# Fitting a minibinder to a LysM domain protein

How does a small, rigid protein hold a surface that is part oily and part polar? On this LysM domain-containing protein from Microbacteriaceae, the site mixes helices bearing hydrophobic side chains, amides and acids with a proline-rich loop. A binder must cover the greasy parts without stranding the polar groups between them.

Target sequence: MAEAPAPELTGNPEVPAEPIPEGPAVDLGAIPGAQAAPEYDGAGNPISYTVIEGDSFFDIAQRFDLPMQQLLRMNPKVAGLGEDIYLRQVINLDWTKTG

Starting binder, a 94-residue minibinder: SKEIERTVKFLISLYYLLADYAKENPGPLPYMAAKEYKKNVEKLIDLLGEDAKDVREKLKGYTVEDFQDLENVKFFLAELLRAYESYKERIANQ

Co-folded model of the target and the binder:
Amino acid sequence: MAEAPAPELTGNPEVPAEPIPEGPAVDLGAIPGAQAAPEYDGAGNPISYTVIEGDSFFDIAQRFDLPMQQLLRMNPKVAGLGEDIYLRQVINLDWTKTG
Amino acid sequence: SKEIERTVKFLISLYYLLADYAKENPGPLPYMAAKEYKKNVEKLIDLLGEDAKDVREKLKGYTVEDFQDLENVKFFLAELLRAYESYKERIANQ
């Protein structure tokens, strides 16, 4: 028996929303799971982050205000959803590169 | 509040990633991704305060393992987006 559809809400999670637009990393400051100092370019933009003990890929994404899809695109060597990053792994934060 | 907006965007981002993962991978979502998702659900509930009180009540008893089921991930995102709209309406009327 088919159930009546639920009322439409803002944003329907079963139909993925449009992908979040990509943009540059913005360093929001150290948080648990992303506490190391990143590398910066000459203009002060964060360009890479070296993983230390206790870090997670998800916290790195949140610290630098990057959507998960974008950070994974920028880091094709990161396997899966980023759950298995390793110590001293260098995470690219420069959205114009992959790497 | 910028933190609320950033947390909503992160949850949507992670939801989309998990939904795509589920298309290619039958079975439970990865444990650590589910854990991170649930952590951010809890964070957004706390940030939204009274606007998320019903969602907070519904979350009681859910485990990280429950969030390895995409249907639960979808459910809580939908509930939080409703709470977020309520929050935005309340702030706009102040």

Every structure and binding change here is a computer's prediction, and none has been observed in an experiment. Each step makes one mutation in the binder and compares the result with the parent, the best design up to that point.

## The middle of the first helix

Problem: Binder Ser13 lies against the target's Pro67 and hydrogen-bonds to the backbone of its Met68, while the serine's own backbone bonds to target Gln69. Would you expect lysine in place of Ser13 to destabilise the complex?

Solution: Yes, the complex is likely destabilised, and severely. No reliable bound arrangement emerges. A serine reaching the target's backbone sits very close to it, probably leaving no room for a long, charged chain.

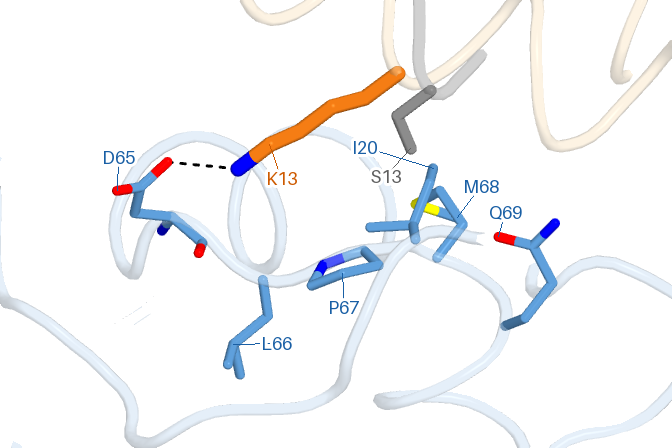
Lysine in place of Ser13 near target Pro67, Met68 and Gln69, with the old side chain gray, the new one orange and the target's residues blue. Here and below, any dashes link polar atoms that lie close in one sampled model; a bond that most other predictions lack is treated as absent in the text.

Problem: Binder Tyr15 only grazes the target's Glu14 and Pro16. Should aspartate in place of Tyr15 be considered a downgrade from the parent?

Solution: No, it is predicted to be a lateral move. The aspartate rests on target Val15, while binder Tyr16 loses its contact with target Pro16. The ring at position 15 apparently contributes little. We keep the parent.

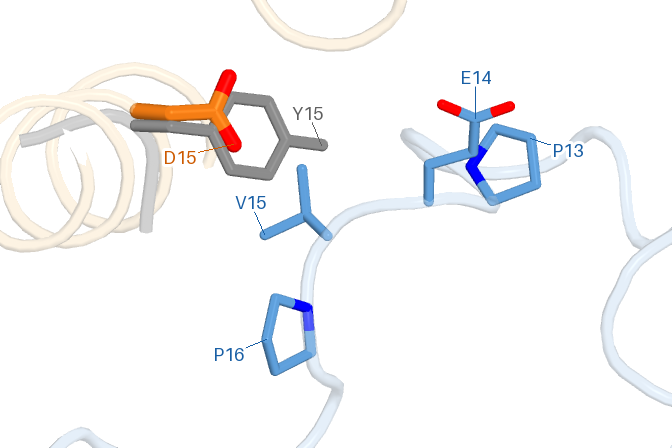
Aspartate in place of Tyr15, beside target Glu14, Val15 and Pro16.

Problem: Binder Tyr16 leans on the target's Pro16. Would tryptophan in place of Tyr16 strengthen the modelled grip?

Solution: No, predicted binding stays roughly where it was. The tryptophan merely brushes target Val15, Pro16 and Gln69. A larger ring seems to earn nothing unless it finds a surface to settle on.

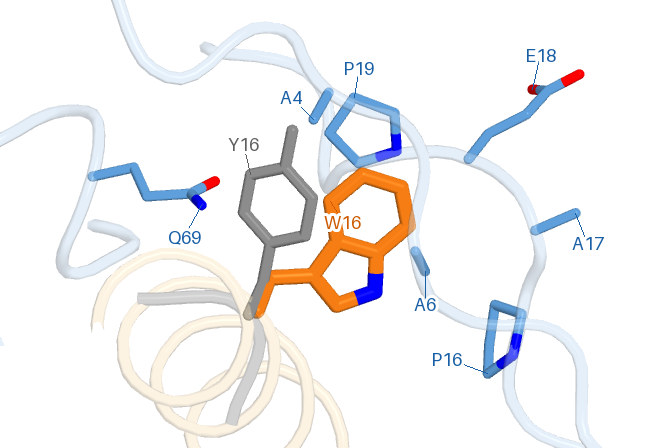
Tryptophan in place of Tyr16, near target Pro16 and Gln69.

## Around the rim

Problem: Binder Tyr21 touches the target's Leu81. Does tryptophan in place of Tyr21 weaken or strengthen the computed grip?

Solution: Neither, the grip is expected to be essentially unchanged. Tryptophan meets the same leucine and gains no other partner, so either ring seems to serve.

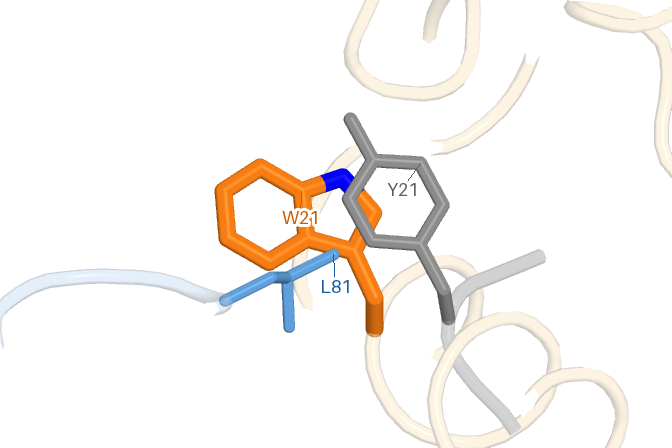
Tryptophan in place of Tyr21, beside target Leu81.

Problem: Binder Arg82, on the fifth helix, has no lasting contact with the target. What is the expected outcome of tyrosine in place of Arg82?

Solution: Probably unchanged binding. The tyrosine does reach target Pro13, and aromatic rings often pair well with proline, but this peripheral contact appears to be worth little. The starting design remains the parent.

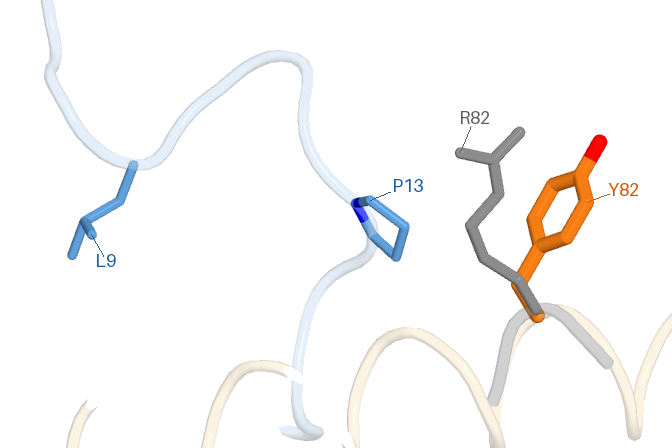
Tyrosine in place of Arg82, near target Leu9 and Pro13.

## Hydrophobic side chains along the first helix

Problem: Binder Leu17 nestles among the target's Met68, Leu72 and Leu81. Would you expect methionine in place of Leu17 to destabilise the complex?

Solution: No, stability likely stays the same. Methionine keeps all three partners, as suits a flexible, oily chain of similar size. Elsewhere, gains and losses may cancel: binder Phe10 reaches target Ala61 and binder Asp20 bonds to target Gln69, while binder Arg6 and Ala33 stop resting on target Asp65 and Phe58, respectively.

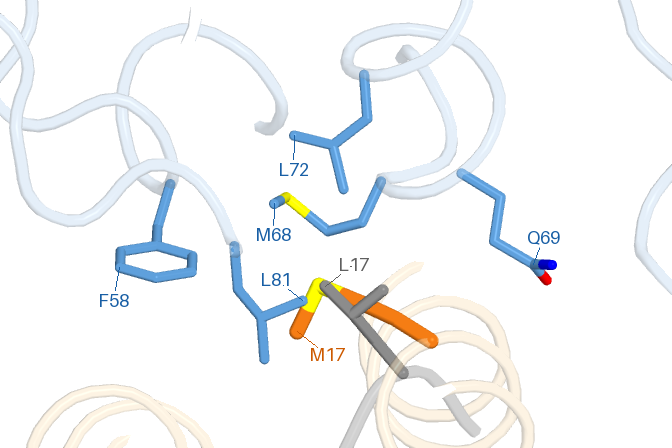
Methionine in place of Leu17, among target Met68, Leu72 and Leu81.

Problem: Binder Ile12 sits against the target's Ile20. Is valine in place of Ile12 a downgrade from the parent?

Solution: No, the prediction is about level. Valine, one carbon shorter, loses steady contact with the target, while binder Arg6 gains a salt bridge to target Asp65. Either the isoleucine contact is minor or the bridge offsets its loss.

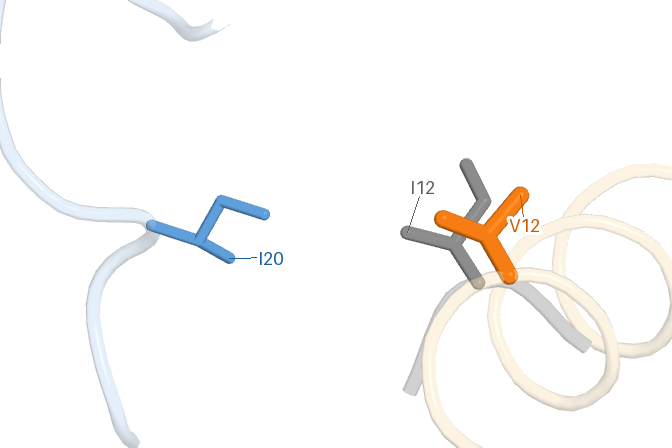
Valine in place of Ile12, opposite target Ile20.

Problem: Binder Phe10 lies against the target's Gln62 and Met68. Would lysine in place of Phe10 strengthen the modelled grip?

Solution: No, it is predicted to weaken the grip drastically, and the binder has no dependable placement. Losing a flat, nonpolar ring and bringing a charge up to methionine could both be responsible.

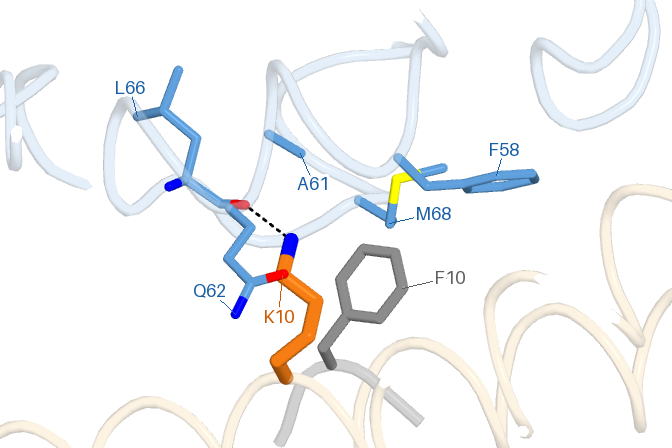
Lysine in place of Phe10, near target Gln62 and Met68.

Problem: Consider the same ring, still against target Gln62 and Met68 in the parent. Does isoleucine in place of Phe10 weaken or strengthen the computed grip?

Solution: It weakens the predicted grip greatly, again without a trustworthy complex. Isoleucine is uncharged and hydrophobic, so charge cannot be the whole explanation at this position. Shape probably matters too.

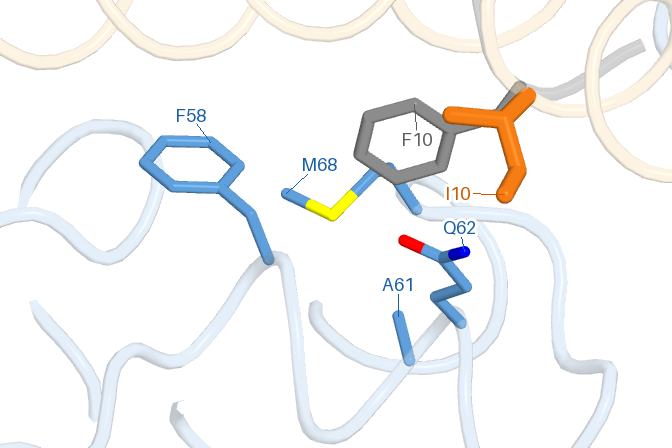
Isoleucine in place of Phe10, near target Phe58, Gln62 and Met68.

Problem: Leucine branches farther from the backbone than isoleucine, and suits a helix better. Facing target Gln62 and Met68, what is the expected outcome of leucine in place of Phe10?

Solution: Probably much diminished binding, with no convincing docked structure. Since both aliphatic replacements fare so poorly, the site appears to need the reach and flat face of the ring.

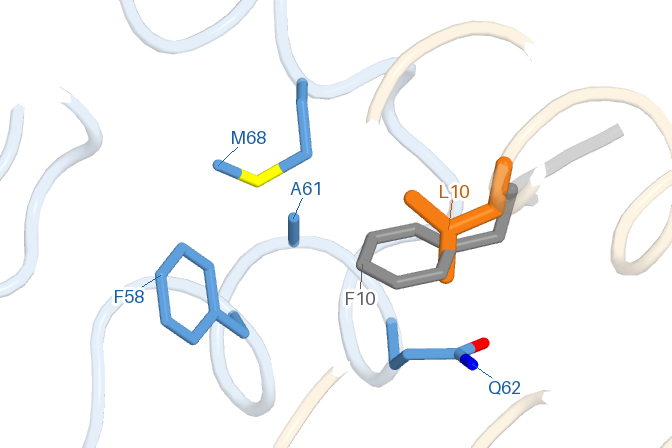
Leucine in place of Phe10, near target Ala61, Gln62 and Met68.

Problem: Return to binder Leu17 and its target partners Met68, Leu72 and Leu81. Would you expect phenylalanine in place of Leu17 to destabilise the complex?

Solution: Yes, it is likely destabilised badly, and the binder's position becomes uncertain. This patch accepts methionine, but a rigid ring may be too bulky for it. Our parent is still the starting design.

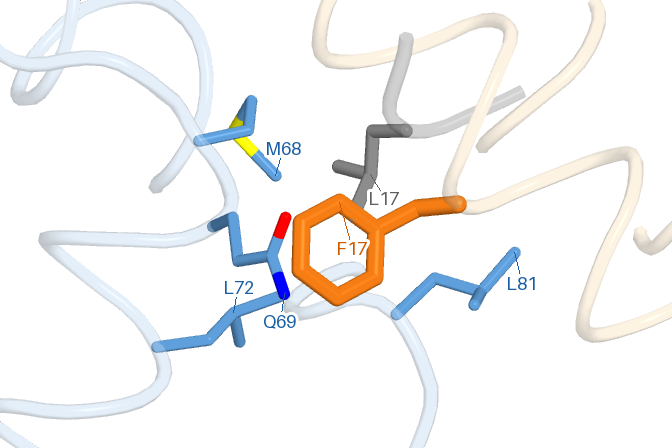
Phenylalanine in place of Leu17, among target Met68, Gln69, Leu72 and Leu81.

## The second helix

Problem: Binder Glu36 rests on the target's Phe58, hydrogen-bonds to its Gln62 and lies close to its Asp59. Should histidine in place of Glu36 be considered a downgrade?

Solution: No, it is a predicted upgrade, and it becomes the parent. Histidine keeps the Phe58 contact and hydrogen-bonds to target Ser56 instead of Gln62. The mutation removes a negative charge from beside Asp59 and sets a ring against Phe58, and both changes plausibly help.

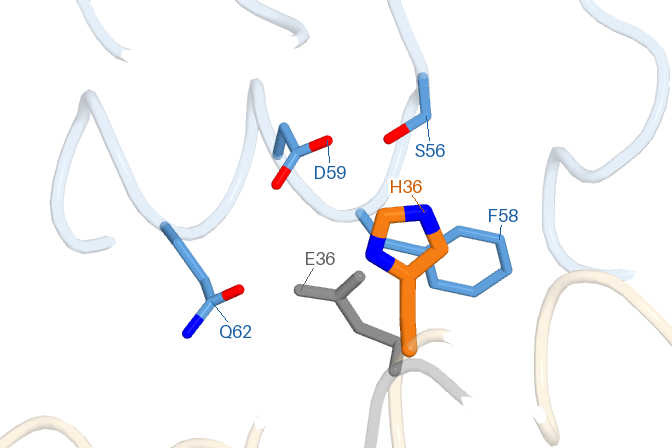
Histidine in place of Glu36, with target Ser56, Phe58, Asp59 and Gln62.

## Along the first helix from its N-terminal end

Problem: In the new parent, binder Arg6 lies against the target's Leu28 and Asp65 and forms a salt bridge with that aspartate. Would tryptophan in place of Arg6 strengthen the modelled grip?

Solution: No, the predicted grip is far weaker. Tryptophan touches both residues but cannot make the salt bridge. The pairing of charges seems to matter, although the bulky ring may also be a poor fit.

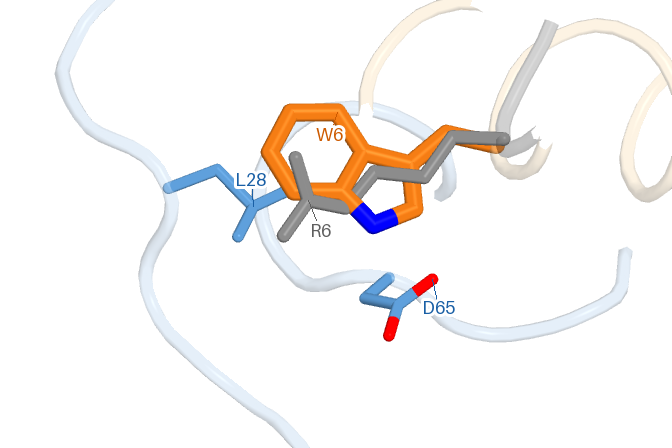
Tryptophan in place of Arg6, against target Leu28 and Asp65.

Problem: Binder Leu17 now contacts the target's Met68, Gln69 and Leu72. Does isoleucine in place of Leu17 weaken or strengthen the computed grip?

Solution: Neither, the prediction hardly moves. Isoleucine retains those partners and adds target Leu81. As with methionine, an aliphatic chain of about leucine's volume seems sufficient, so the parent keeps Leu17.

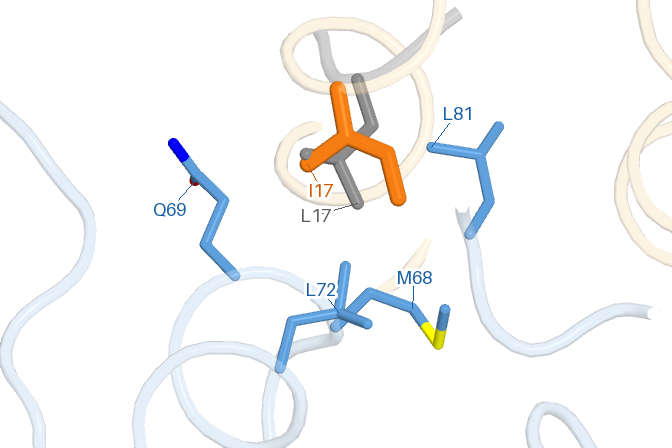
Isoleucine in place of Leu17, among target Met68, Gln69, Leu72 and Leu81.

Problem: Binder Phe10 still meets the target's Gln62 and Met68. What is the expected outcome of tyrosine in place of Phe10?

Solution: Probably diminished binding. Tyrosine keeps Gln62 but loses Met68, the binder shifts, and binder His36 loses its hydrogen bond to target Ser56. The ring may explain why the setback is milder than with lysine, isoleucine or leucine, but the added hydroxyl apparently does not fit the original arrangement.

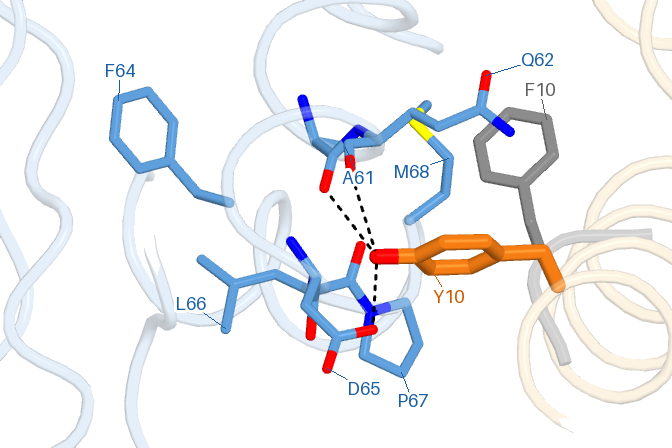
Tyrosine in place of Phe10, near target Gln62 and Met68.

## Facing the proline-rich loop

Problem: Binder Ala78, on the fifth helix, just skims the target's Pro7 and Leu9 in this parent. Would you expect valine in place of Ala78 to destabilise the complex?

Solution: No, the complex is likely stabilised, and Val78 joins His36 in the parent. Valine touches target Pro13 and Val15 only lightly, and binder Tyr21 loses its contact with target Leu81. A little more nonpolar bulk may suit the loop, but these contacts do not really explain the gain.

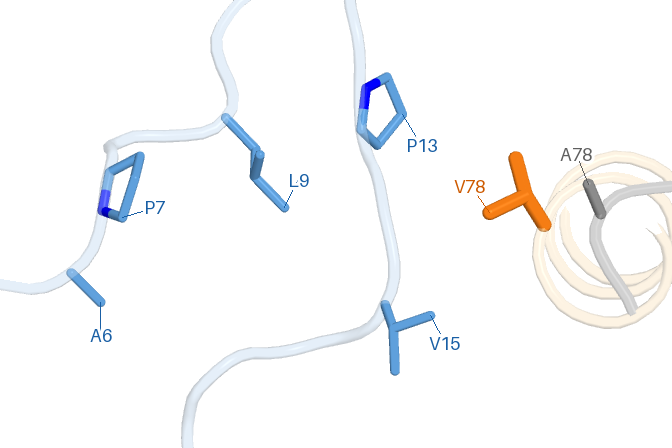
Valine in place of Ala78, near target Pro7, Leu9, Pro13 and Val15.

Problem: Binder Tyr16 now lies on the target's Val15 and Pro16 and hydrogen-bonds to that proline's backbone. Is glutamine in place of Tyr16 a downgrade from the parent?

Solution: No, it is a predicted upgrade, and Gln16 is carried forward. Glutamine bonds to the backbone of target Pro16 and Glu18, and both touches and bonds to target Gln69. Its amide can donate and accept hydrogen bonds, and probably ties the loop and helix together in a way that neither tyrosine nor tryptophan does.

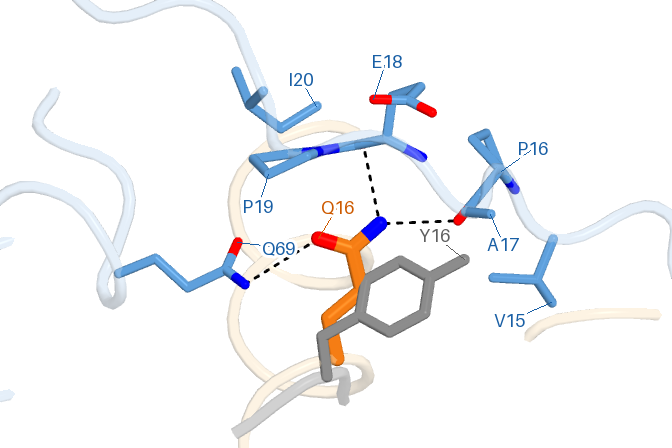
Glutamine in place of Tyr16, with target Pro16, Glu18 and Gln69.

## Facing the target's helices

Problem: Binder Leu17 remains against the target's Met68, Gln69 and Leu72. Would tryptophan in place of Leu17 strengthen the modelled grip?

Solution: No, it is predicted to weaken the grip sharply. Tryptophan keeps Gln69 and Leu72, reaches target Leu81 and bonds to the backbone of target Gly80, and binder Tyr21 regains target Leu81. However, the Met68 contact disappears, as do binder Ser13's hydrogen bond to Gln69 and binder Gln16's packing against it. As with phenylalanine, the ring seems too large, and the new contacts do not repay the disturbance.

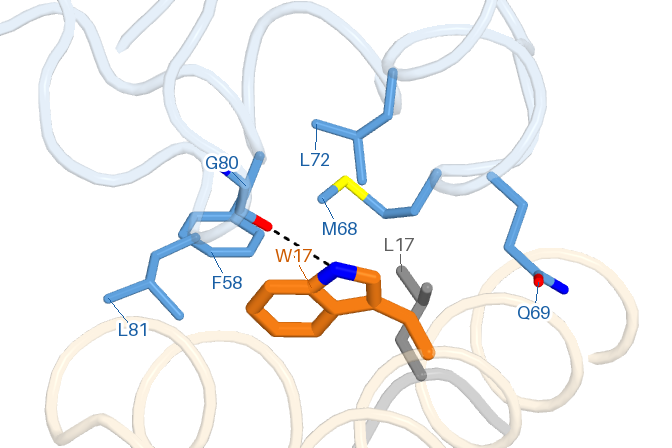
Tryptophan in place of Leu17, near target Met68, Gln69, Leu72, Gly80 and Leu81.

Problem: Binder His36 rests on the target's Phe58 and bonds to its Ser56. Does asparagine in place of His36 weaken or strengthen the computed grip?

Solution: It weakens the predicted grip, so histidine stays. Asparagine still touches Phe58 but, like the original glutamate, bonds to target Gln62 rather than Ser56. Binder Tyr21 regains target Leu81, while binder Gln16 packs less closely with target Gln69. Since asparagine is neutral, histidine probably offers more than relief from repulsion: its ring, its bond to Ser56, or both.

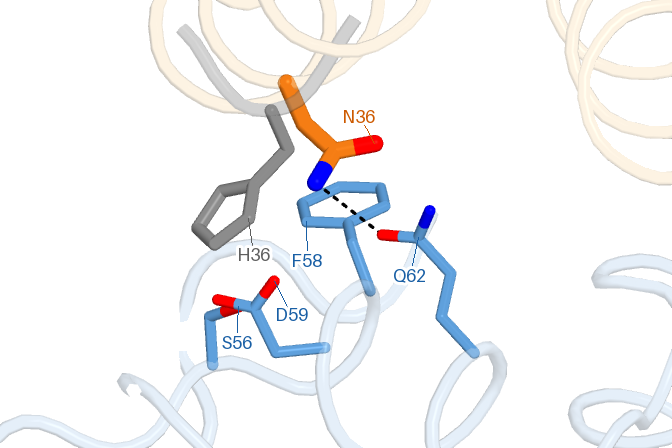
Asparagine in place of His36, with target Ser56, Phe58, Asp59 and Gln62.

## What this target wants

The best design carries glutamine in place of Tyr16, histidine in place of Glu36 and valine in place of Ala78. Its modelled interface is confident, and it is predicted to bind far better than the starting design.

Final binder: SKEIERTVKFLISLYQLLADYAKENPGPLPYMAAKHYKKNVEKLIDLLGEDAKDVREKLKGYTVEDFQDLENVKFFLVELLRAYESYKERIANQ

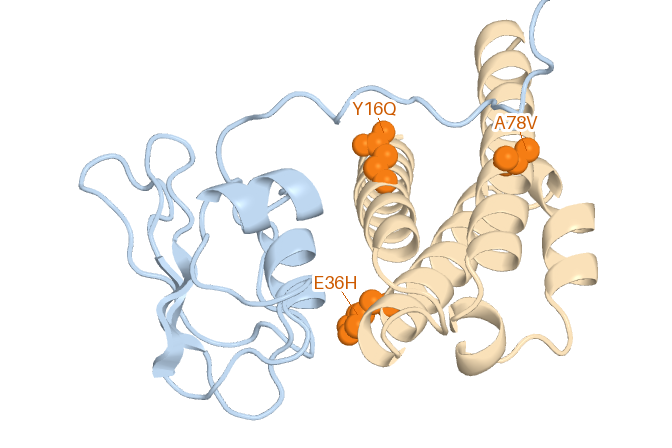
The whole final complex, with the target pale blue, the binder pale orange and the side chains that differ from the start as orange spheres.

The predictions favor a closely fitted first helix around the target's Met68 and Gln69. On the binder, that means phenylalanine at 10, a small hydrogen-bonding serine at 13 and a medium aliphatic chain at 17, whether leucine, isoleucine or methionine.

Around this core, they favor polar groups with specific partners: binder Arg6 for target Asp65, binder Gln16 for the loop backbone and target Gln69, and binder His36 for target Ser56 and Phe58. Valine is preferred to alanine at binder position 78, for unclear reasons, while positions 12, 15, 21 and 82 each tolerate the one mutation tried.

They disfavor lysine at binder position 13, aromatic rings at 17, tryptophan at 6, glutamate or asparagine at 36, and every tested replacement for Phe10, even tyrosine. Added bulk or an extra contact is not enough here, and the predictions reward side chains whose size and bonding match what they face.